The starting design was a 72-residue minibinder with two helices, set against a response regulator receiver from Spirochaetales.

Target sequence: MNSIVILEDHPVMRKGLAAWFAGTGHWQVLGIAADLAEARDLFSEMAALPDILLLDIQLSPHDGKTEDAMGLDLIPWVRERFGKTPPVVVYTQFDDYAHANAALGFGVRGYVCKYRNEEELEAVLHAVLQGKVSIDKAVEPKLKNAAETQKLLTHREAEILRHLRDGQSNKRIASALGISPRTVENLLSRIYYKTGIASRSDLQKI

Starting binder: NEEINMLHAELMYLRWLIYQLKEQIAEVLRRMRRRGGSTPEDDEEYADLREELEDAEELYAAVKAEFRRARQ

Modelled complex:
Amino acid sequence: MNSIVILEDHPVMRKGLAAWFAGTGHWQVLGIAADLAEARDLFSEMAALPDILLLDIQLSPHDGKTEDAMGLDLIPWVRERFGKTPPVVVYTQFDDYAHANAALGFGVRGYVCKYRNEEELEAVLHAVLQGKVSIDKAVEPKLKNAAETQKLLTHREAEILRHLRDGQSNKRIASALGISPRTVENLLSRIYYKTGIASRSDLQKI
Amino acid sequence: NEEINMLHAELMYLRWLIYQLKEQIAEVLRRMRRRGGSTPEDDEEYADLREELEDAEELYAAVKAEFRRARQ
């Protein structure tokens, strides 16, 4: 029987997930947290990590710190405390490229839109337990679509990418655009993140 | 709304960037402790990373303010 911890701030969704997982007989729910503080308390009492961490990236807007505290913030905290994280599956209302790409940057292994039913969610959980990365079918084509990536670039970021593709150094790009080399580095980091390209050298090859 | 979603996704990215910078700073500090001191290269790397972190935190605050305004 595989173990799961759930971070979900919406009371109705939290109760629904708890009832569903308990009703399957397939899952040991080690805990359900409404916010990051509760989740940290749960993990602090654990001797071992769950087999799966299921989390929602959007936390309640009525929490005074919700805009500053995202569900994904739990990942670096768990890594620091245990030296590693369980496989993380995101369960979210967001089916756009930008949110999915950001979640992948945190190293999540599954991404499931909340309009999927519980059987579809469980299929993703099992794929992730087998070591696979499982991305919602509404989102997966968007991650492969270069045009969606280009929509995320600001005019300044697109300009920098053009100079980079011409083989220019950060210093030459900075001079050409009338900005500091550090500003170029920060903008390149944003481009790197938005495109999903792993290195500076790979950015130059596109 | 498309603008609000884009701003939210940018906040997610900046949170990730801030965590990466903090981890890099922590690694420089661990290296200095293992060595029993710092080199000029360590000092330069640390200063650069601290400045990048400050820039990322300022950008995060600005995007967060924009996100809050867009939601009103």
């Amino acid at each position: 029987m595989n173990s799961i911890v759930i971070l979900e701030d919406h009371p109705v969704m939290r109760k629904g997930l708890a009832a569903w997982f308990a009703g399957t007989g397939h899952w040991q729910v080690l805990g359900i947290a409404a916010d990051l503080a509760e989740a940290r308390d749960l993990f602090s009492e654990m001797a071992a990590l769950p087999d799966i961490l299921l989390l929602d990236i959007q936390l309640s807007p009525h929490d005074g710190k919700t805009e500053d505290a995202m569900g994904l913030d739990l990942i670096p905290w768990v890594r620091e405390r245990f030296g590693k994280t369980p496989p993380v599956v995101v369960y979210t209302q967001f089916d756009d490229y930008a949110h999915a790409n950001a979640a992948l940057g945190f190293g999540v292994r599954g991404y499931v839109c909340k309009y999927r039913n519980e059987e579809e969610l469980e299929a993703v959980l099992h794929a992730v337990l087998q070591g696979k990365v499982s991305i919602d079918k509404a989102v997966e084509p968007k991650l492969k679509n270069a045009a969606e990536t280009q929509k995320l670039l600001t005019h300044r970021e697109a300009e920098i990418l053009r100079h980079l593709r011409d083989g220019q150094s950060n210093k030459r790009i900075a001079s050409a655009l009338g900005i500091s080399p550090r500003t170029v580095e920060n903008l390149l980091s944003r481009i790197y993140y938005k495109t999903g390209i792993a290195s500076r050298s790979d950015l130059q090859k596109i | 709304n498309e603008e609000i979603n884009m701003l939210h996704a940018e906040l997610m990215y900046l949170r990730w960037l801030i965590y990466q910078l903090k981890e890099q700073i922590a690694e420089v500090l661990r290296r200095m402790r293992r060595r029993g001191g710092s080199t000029p290269e360590d000092d330069e790397e640390y200063a650069d990373l601290r400045e990048e972190l400050e820039d990322a935190e300022e950008l995060y605050a600005a995007v967060k303010a924009e996100f809050r305004r867009a939601r009103q």

No experiment stood behind these structures or binding outcomes; all were predictions.

Helix 1 made most of the contacts. Binder M12 nestled among target I57, M70, H99, A102 and A103, while binder W16 and Y19 both leaned on target F106. Helix 2 added salt bridges to target D68 and R182. Each variant was built on the incumbent, the best design so far, and compared with it.

## Variant 1

N5→E + R15→Y changed two helix 1 residues: N5 had touched target F94, and R15 had lain against target M70 and salt-bridged D73. Once the edits were introduced, the design became a weaker predicted binder. No reliable pose emerged. Losing the charge pair may have hurt, but the edits could not be separated.

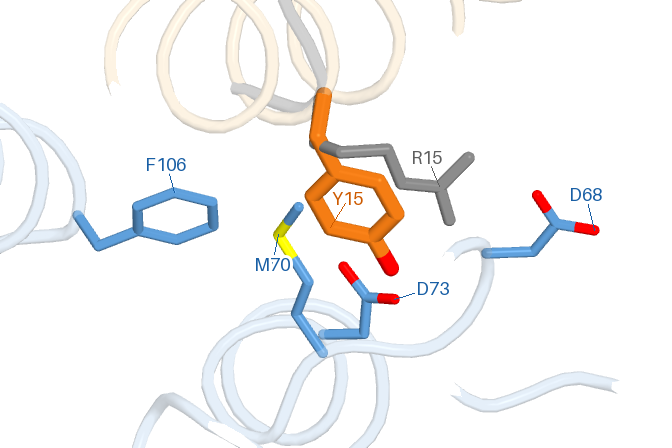
R15→Y on the earlier pose, with the old side chain gray, the new one orange, and target D68, M70, D73 and F106 blue. These views use one predicted model apiece and draw its polar contacts as dashes; the text follows the consensus of the predictions, so the two can differ.

## Variant 2

H8→E + M12→W replaced a histidine hydrogen-bonded to target H99 and the methionine in the largely nonpolar pocket beside it. The predicted change in binding was a decrease. The binder could not be placed with confidence; perhaps tryptophan was too bulky, or glutamate's charge unwelcome.

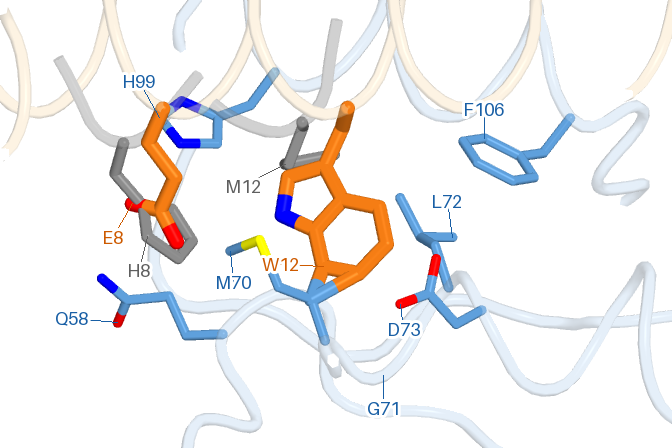
H8→E + M12→W near target M70, H99 and F106.

## Variant 3

L17→D + L59→E made a leucine on each helix acidic. Binder L17 had no lasting contact, and binder L59 had rested on target R190. Once the edits were made, the predicted interaction was greatly strengthened, and this variant became the incumbent.

The binder shifted. Its D17 salt-bridged target R190 and K194 despite the nearby negative E157, and its E59 met target T154. Binder M6 and E10 also reached target E148 and K151, respectively. Matching the basic patch plausibly helped, though neither edit was tested alone.

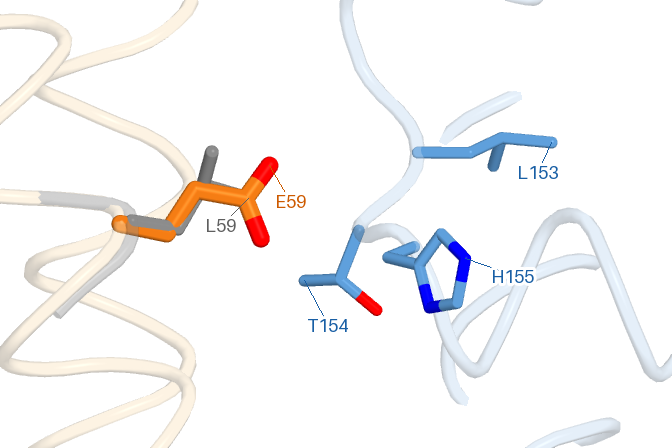
L59→E near target L153, T154 and H155, with the old binder laid onto the new pose.

## Variant 4

In E10→D + R69→E, binder E10 had touched target K151, while R69 on helix 2 had no regular partner. Carrying these edits, the binder formed a weaker predicted interaction than the incumbent. In a shifted pose, its D10 bridged to target R190 and K194, close to E157. It may have competed with binder D17 for those partners.

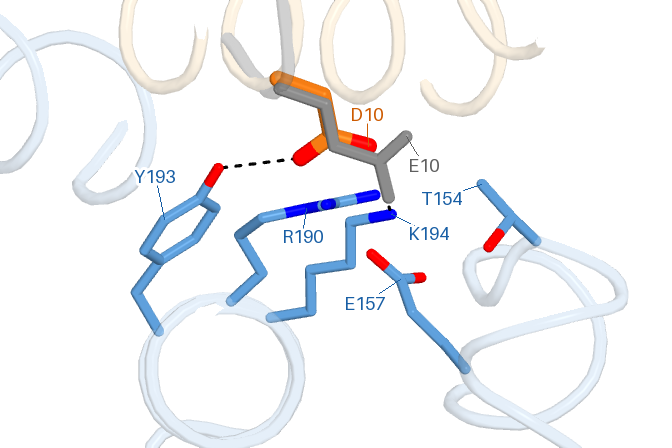
E10→D near target E157, R190 and K194, with the old binder laid onto the new pose.

## Variant 5

Next came H8→Q + W16→Y. Binder H8 had bonded to target H99, while binder W16 had hydrogen-bonded to the target's G105 backbone and spanned F106, R190, Y193 and K194. With both introduced, the design became a much weaker predicted binder. Glutamine kept its bond, but tyrosine retained only target F106 and Y193, suggesting that the smaller ring could not cover tryptophan's site.

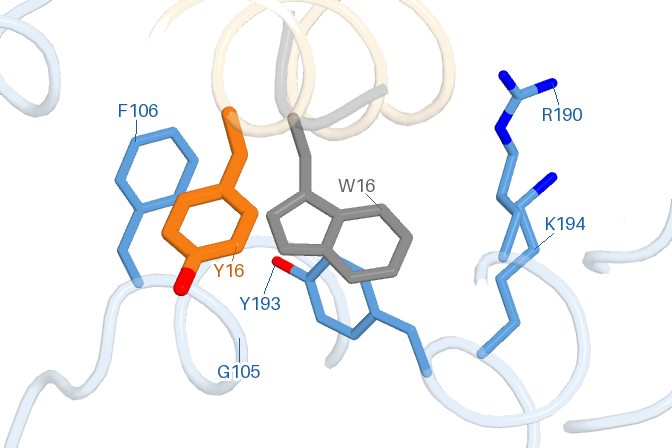
W16→Y near target G105, F106 and Y193.

## Variant 6

A9→L + D17→Q enlarged an alanine lying against target H99 and neutralized the partner of target R190 and K194. The computed change in binding was a large decrease. The pose moved, and although leucine added contacts, glutamine offered just a hydrogen bond to target R190. The lost salt bridges or the added bulk could have been responsible.

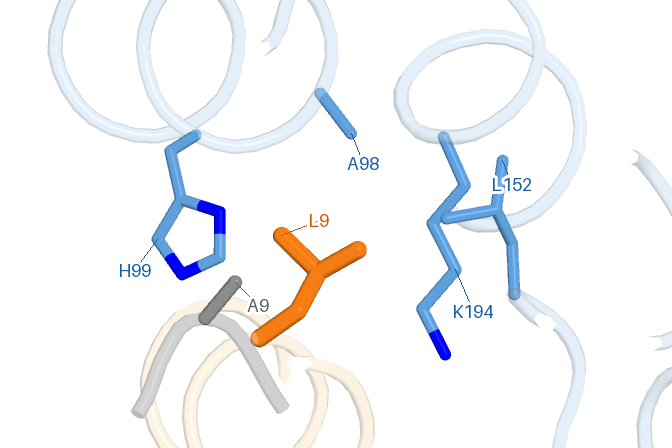
A9→L near target A98, H99 and K194.

## Variant 7

L11→V + D17→E shortened a residue touching target M70 and lengthened the acid paired with target R190 and K194. Once these edits were made, the modelled interaction was severely undermined. Both residues kept their partners, so their contacts did not explain the result. Elsewhere, binder E2, N5 and M6 lost contacts.

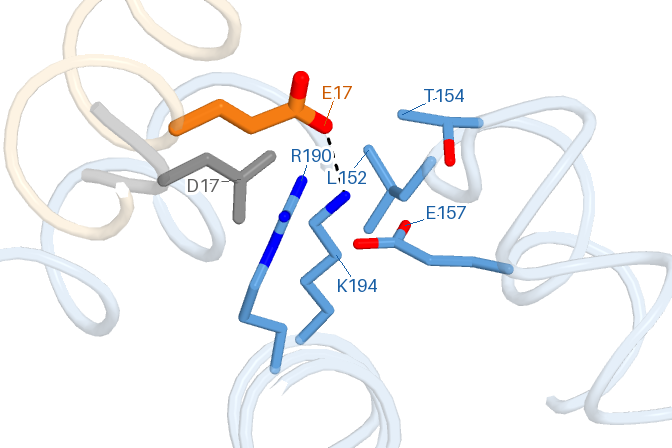
D17→E near target E157, R190 and K194.

## Variant 8

M12→I + W16→V put branched side chains into the pocket at target M70 and the broad site around target F106. Carrying them, the binder had a weaker predicted interaction than the incumbent. The pose changed, isoleucine lost target M70 and H99, and valine lost the bond to target G105. Both probably lacked reach.

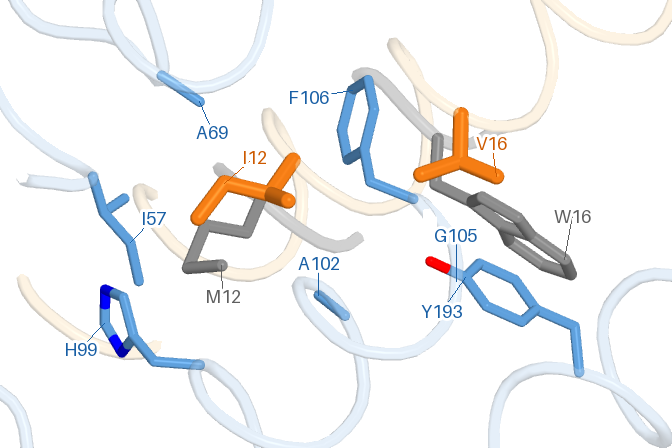
M12→I + W16→V near target I57, A102, F106 and Y193.

## Variant 9

Y19→G + E52→D involved both helices. Binder Y19 had hydrogen-bonded to target D73 and covered P76 and F106; binder E52 had touched target L187 and salt-bridged R190. With the pair introduced, the design became a far weaker predicted binder. No dependable pose was found. Glycine removed the ring and may have loosened the helix, though the shorter acid could also have contributed.

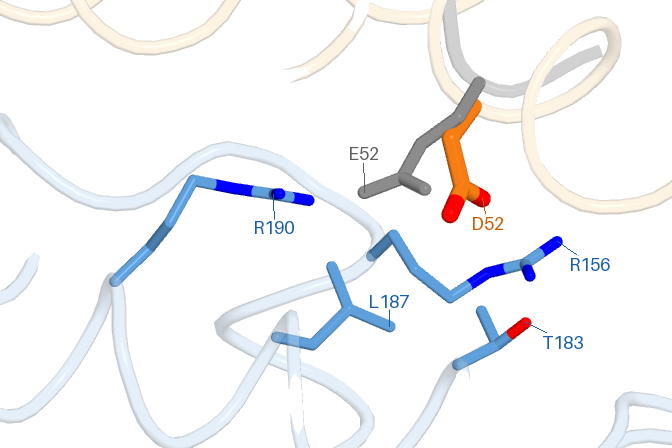
E52→D laid onto the earlier pose, near target L187 and R190.

## Variant 10

In E10→D + E51→A, binder E10 had rested on target K151, and binder E51 had only grazed target R156. The predicted effect on binding was a large decrease. Alanine made no lasting contact, while aspartate again paired with target R190 near E157 in a shifted pose. That repetition cast suspicion on the shorter acid without isolating it.

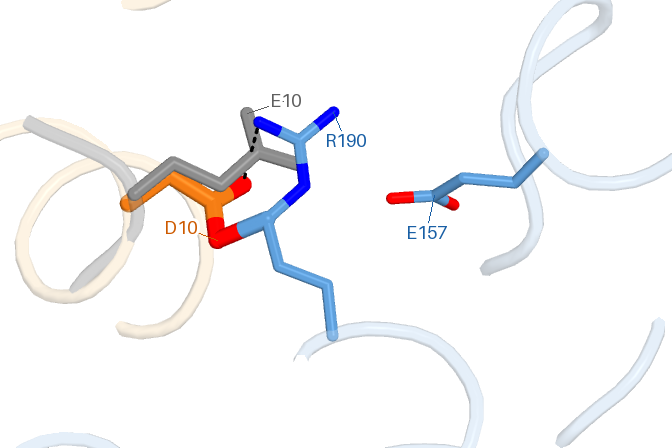
E10→D near target E157 and R190, with the old binder laid onto the new pose.

## Variant 11

Y13→R + K64→H replaced a helix 1 tyrosine hydrogen-bonded to target N101 and the A98 and A102 backbones, and a helix 2 lysine paired with target D68. Once both were made, the predicted interaction was badly undermined. Histidine kept a hydrogen bond in place of the salt bridge. Arginine traded tyrosine's bonds for one to the target's L152 backbone and sat near target K194, probably an unfavorable meeting of positive charges.

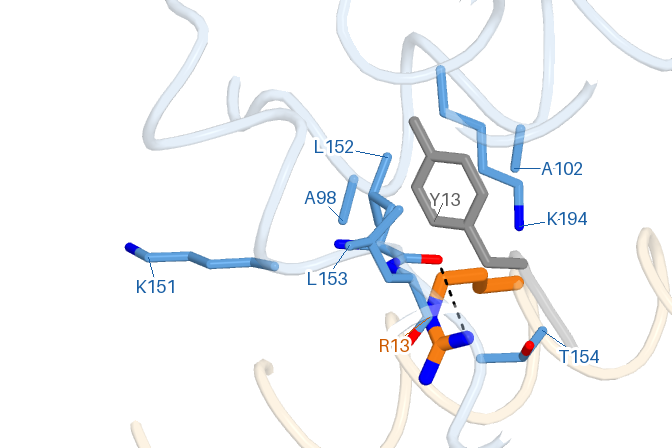
Y13→R near target A98, A102, L152 and K194.

## Variant 12

In H8→F + E45→D, binder H8 had touched target L59 and F94 and bonded to H99, while E45 on helix 2 had salt-bridged target R182. Carrying these edits, the binder formed a stronger predicted interaction than the incumbent, and replaced it.

Phenylalanine settled against target I57, Q58 and M70, and aspartate kept the salt bridge while also packing against target R182. Nonpolar burial may have outweighed the lost hydrogen bond, although either edit could have supplied the gain.

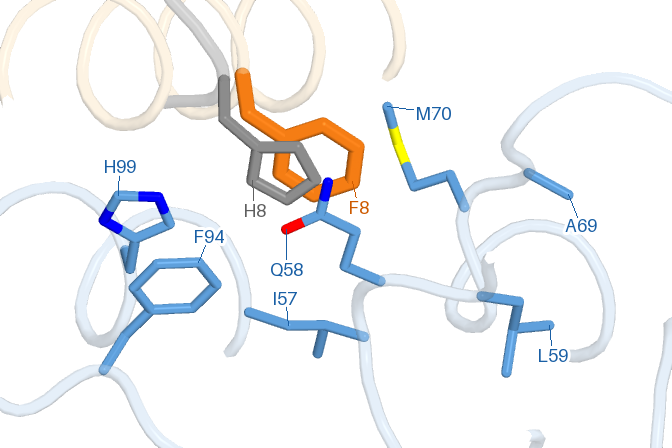
H8→F near target I57, Q58, M70 and H99.

## Variant 13

F8→Y + E59→N added a hydroxyl to the ring beside target I57 and neutralized the residue touching target T154. Once these were introduced, the design became a much weaker predicted binder. Tyrosine bonded to the target's I57 and A69 backbones, and asparagine lost contact. Burying the hydroxyl may have cost more than those bonds returned, or the glutamate may have mattered.

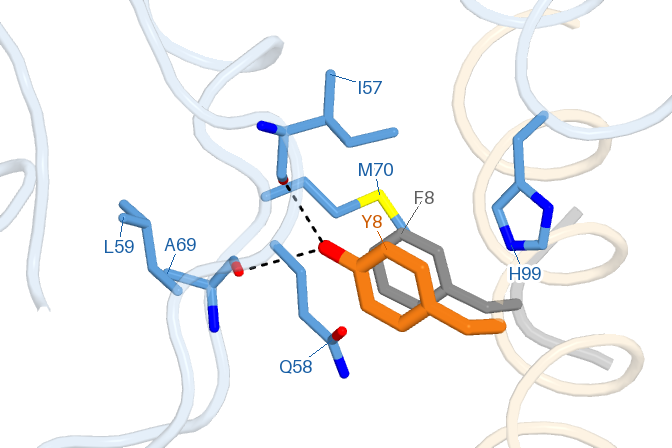
F8→Y near target I57, Q58, A69 and M70.

## Variant 14

M12→L + Y13→F altered the pocket methionine and removed the hydroxyl from the tyrosine bonded to target A98, N101 and A102. The computed change in binding was a steep decrease. Leucine lost target I57 and A103; phenylalanine kept the packing but none of the hydrogen bonds. Hydrophobicity alone was apparently insufficient at one or both sites.

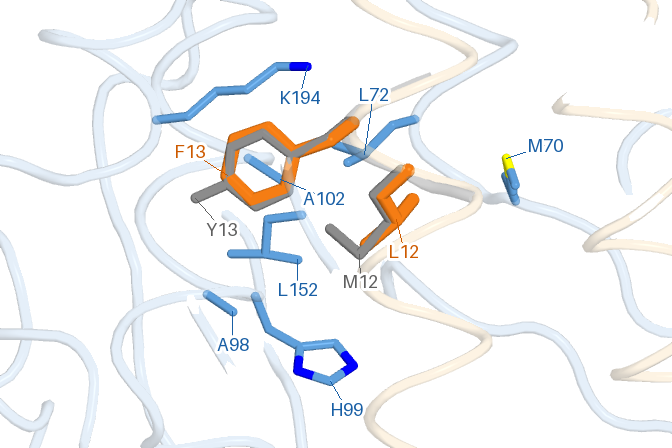
M12→L + Y13→F near target M70, A98, A102 and L152.

## Variant 15

Y13→V + D48→F replaced that same tyrosine and a helix 2 aspartate hydrogen-bonded to target S180 and T183. With these edits made, the modelled interaction was greatly undermined. Valine reached only target L152 and K194, while phenylalanine lay against target R156, I179, T183 and L187. The new packing seemingly could not repay two lost hydrogen-bond networks.

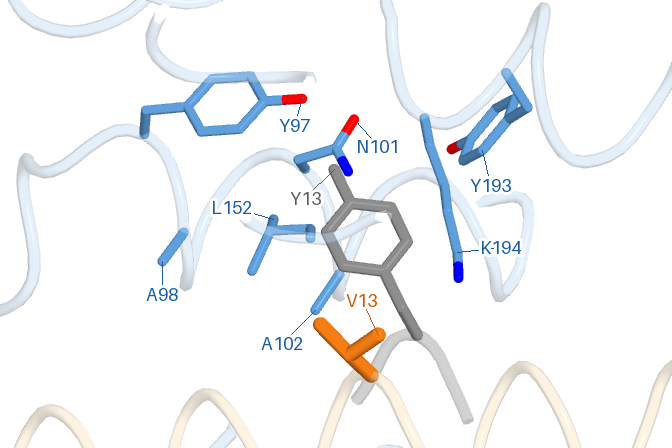
Y13→V near target N101, A102, L152 and K194.

## Variant 16

E52→D + K64→R preserved both charges on helix 2. Binder E52 had paired with target R190, and binder K64 had bonded to the target's D68 backbone. Carrying the edits, the binder formed a far weaker predicted interaction than the incumbent. The pose moved, arginine paired with target E67, and aspartate found no steady partner, perhaps because it was too short.

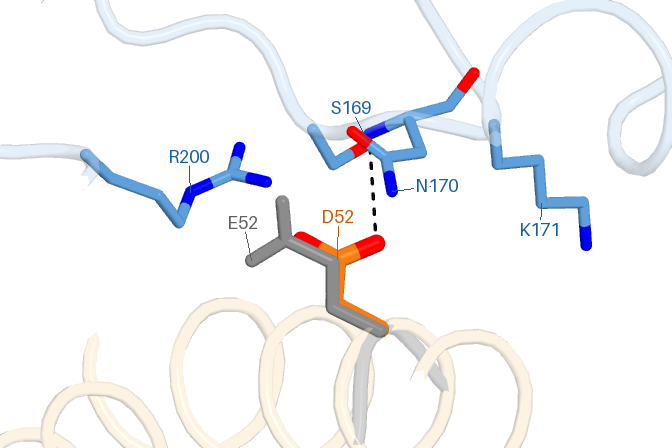
E52→D with target S169, N170, K171 and R200, the old binder laid onto the new pose.

## Variant 17

M6→V + M12→F replaced two helix 1 methionines, one against target E148 and K151, the other in the pocket. Once both edits were introduced, the design became a much weaker predicted binder. Its placement was uncertain, as with tryptophan at position 12, hinting that the pocket accommodated rigid rings poorly.

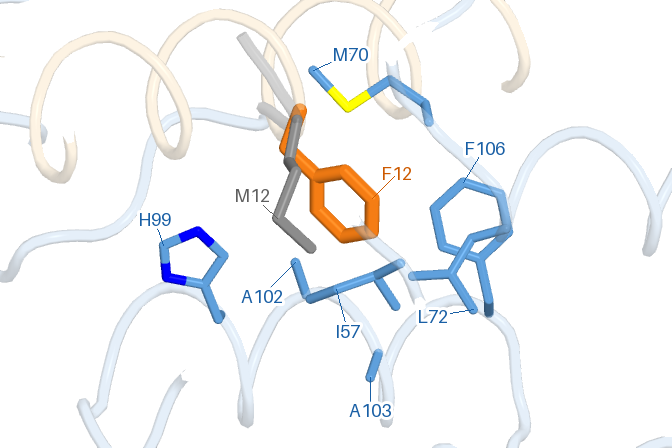
M12→F near target I57, M70, H99 and A103.

## Variant 18

F8→V + R71→H changed the ring against target I57, Q58 and M70, and a helix 2 arginine paired with target D68. The predicted change in binding was a decrease. Valine touched target L59, F94 and H99 instead, and histidine met target P61. Losing the ring's packing, the salt bridge or both was the likely cost.

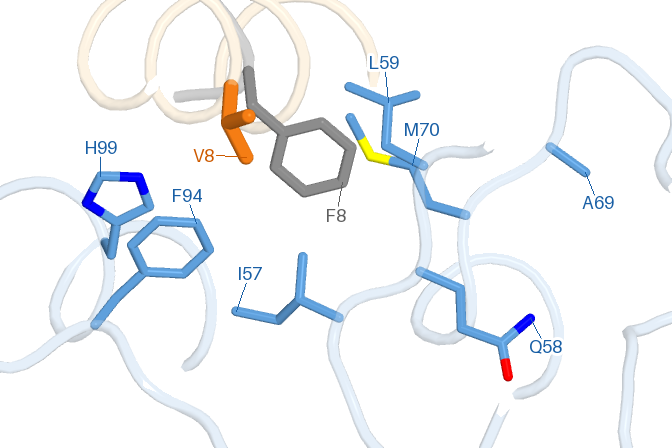
F8→V near target I57, L59, M70 and F94.

## What the target wanted

The best design was variant 12, carrying H8→F + L17→D + E45→D + L59→E. It had a confidently modelled interface and was predicted to bind far better than the start.

Final binder: NEEINMLFAELMYLRWDIYQLKEQIAEVLRRMRRRGGSTPEDDEDYADLREELEDAEEEYAAVKAEFRRARQ

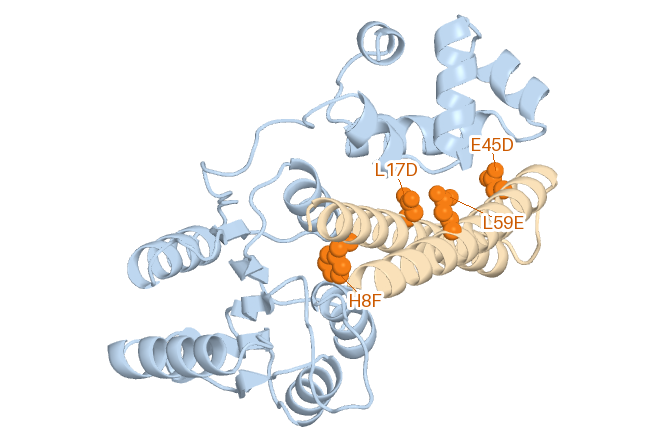
The final complex, with the target pale blue, the binder pale orange, and side chains differing from the start as orange spheres.

Because edits came in pairs, the preferences at single positions remained inferences. On binder helix 1, the predictions favored phenylalanine at 8 and flexible methionine at 12 against target I57 and M70. They favored aromatics that both packed and hydrogen-bonded at binder Y13, W16 and Y19, a positive residue at 15 facing target D73, and aspartate at 17 facing target R190 and K194.

On helix 2 they favored acids: D45 at target R182, D48 at target S180 and T183, E52 at target R190, and E59 beside target T154.

They argued against rings or branched side chains at binder position 12, smaller replacements for the aromatics, and shorter acids at 10 or 52. Even variants that kept every charge could lose predicted affinity, so side-chain length and shape appeared to matter alongside charge.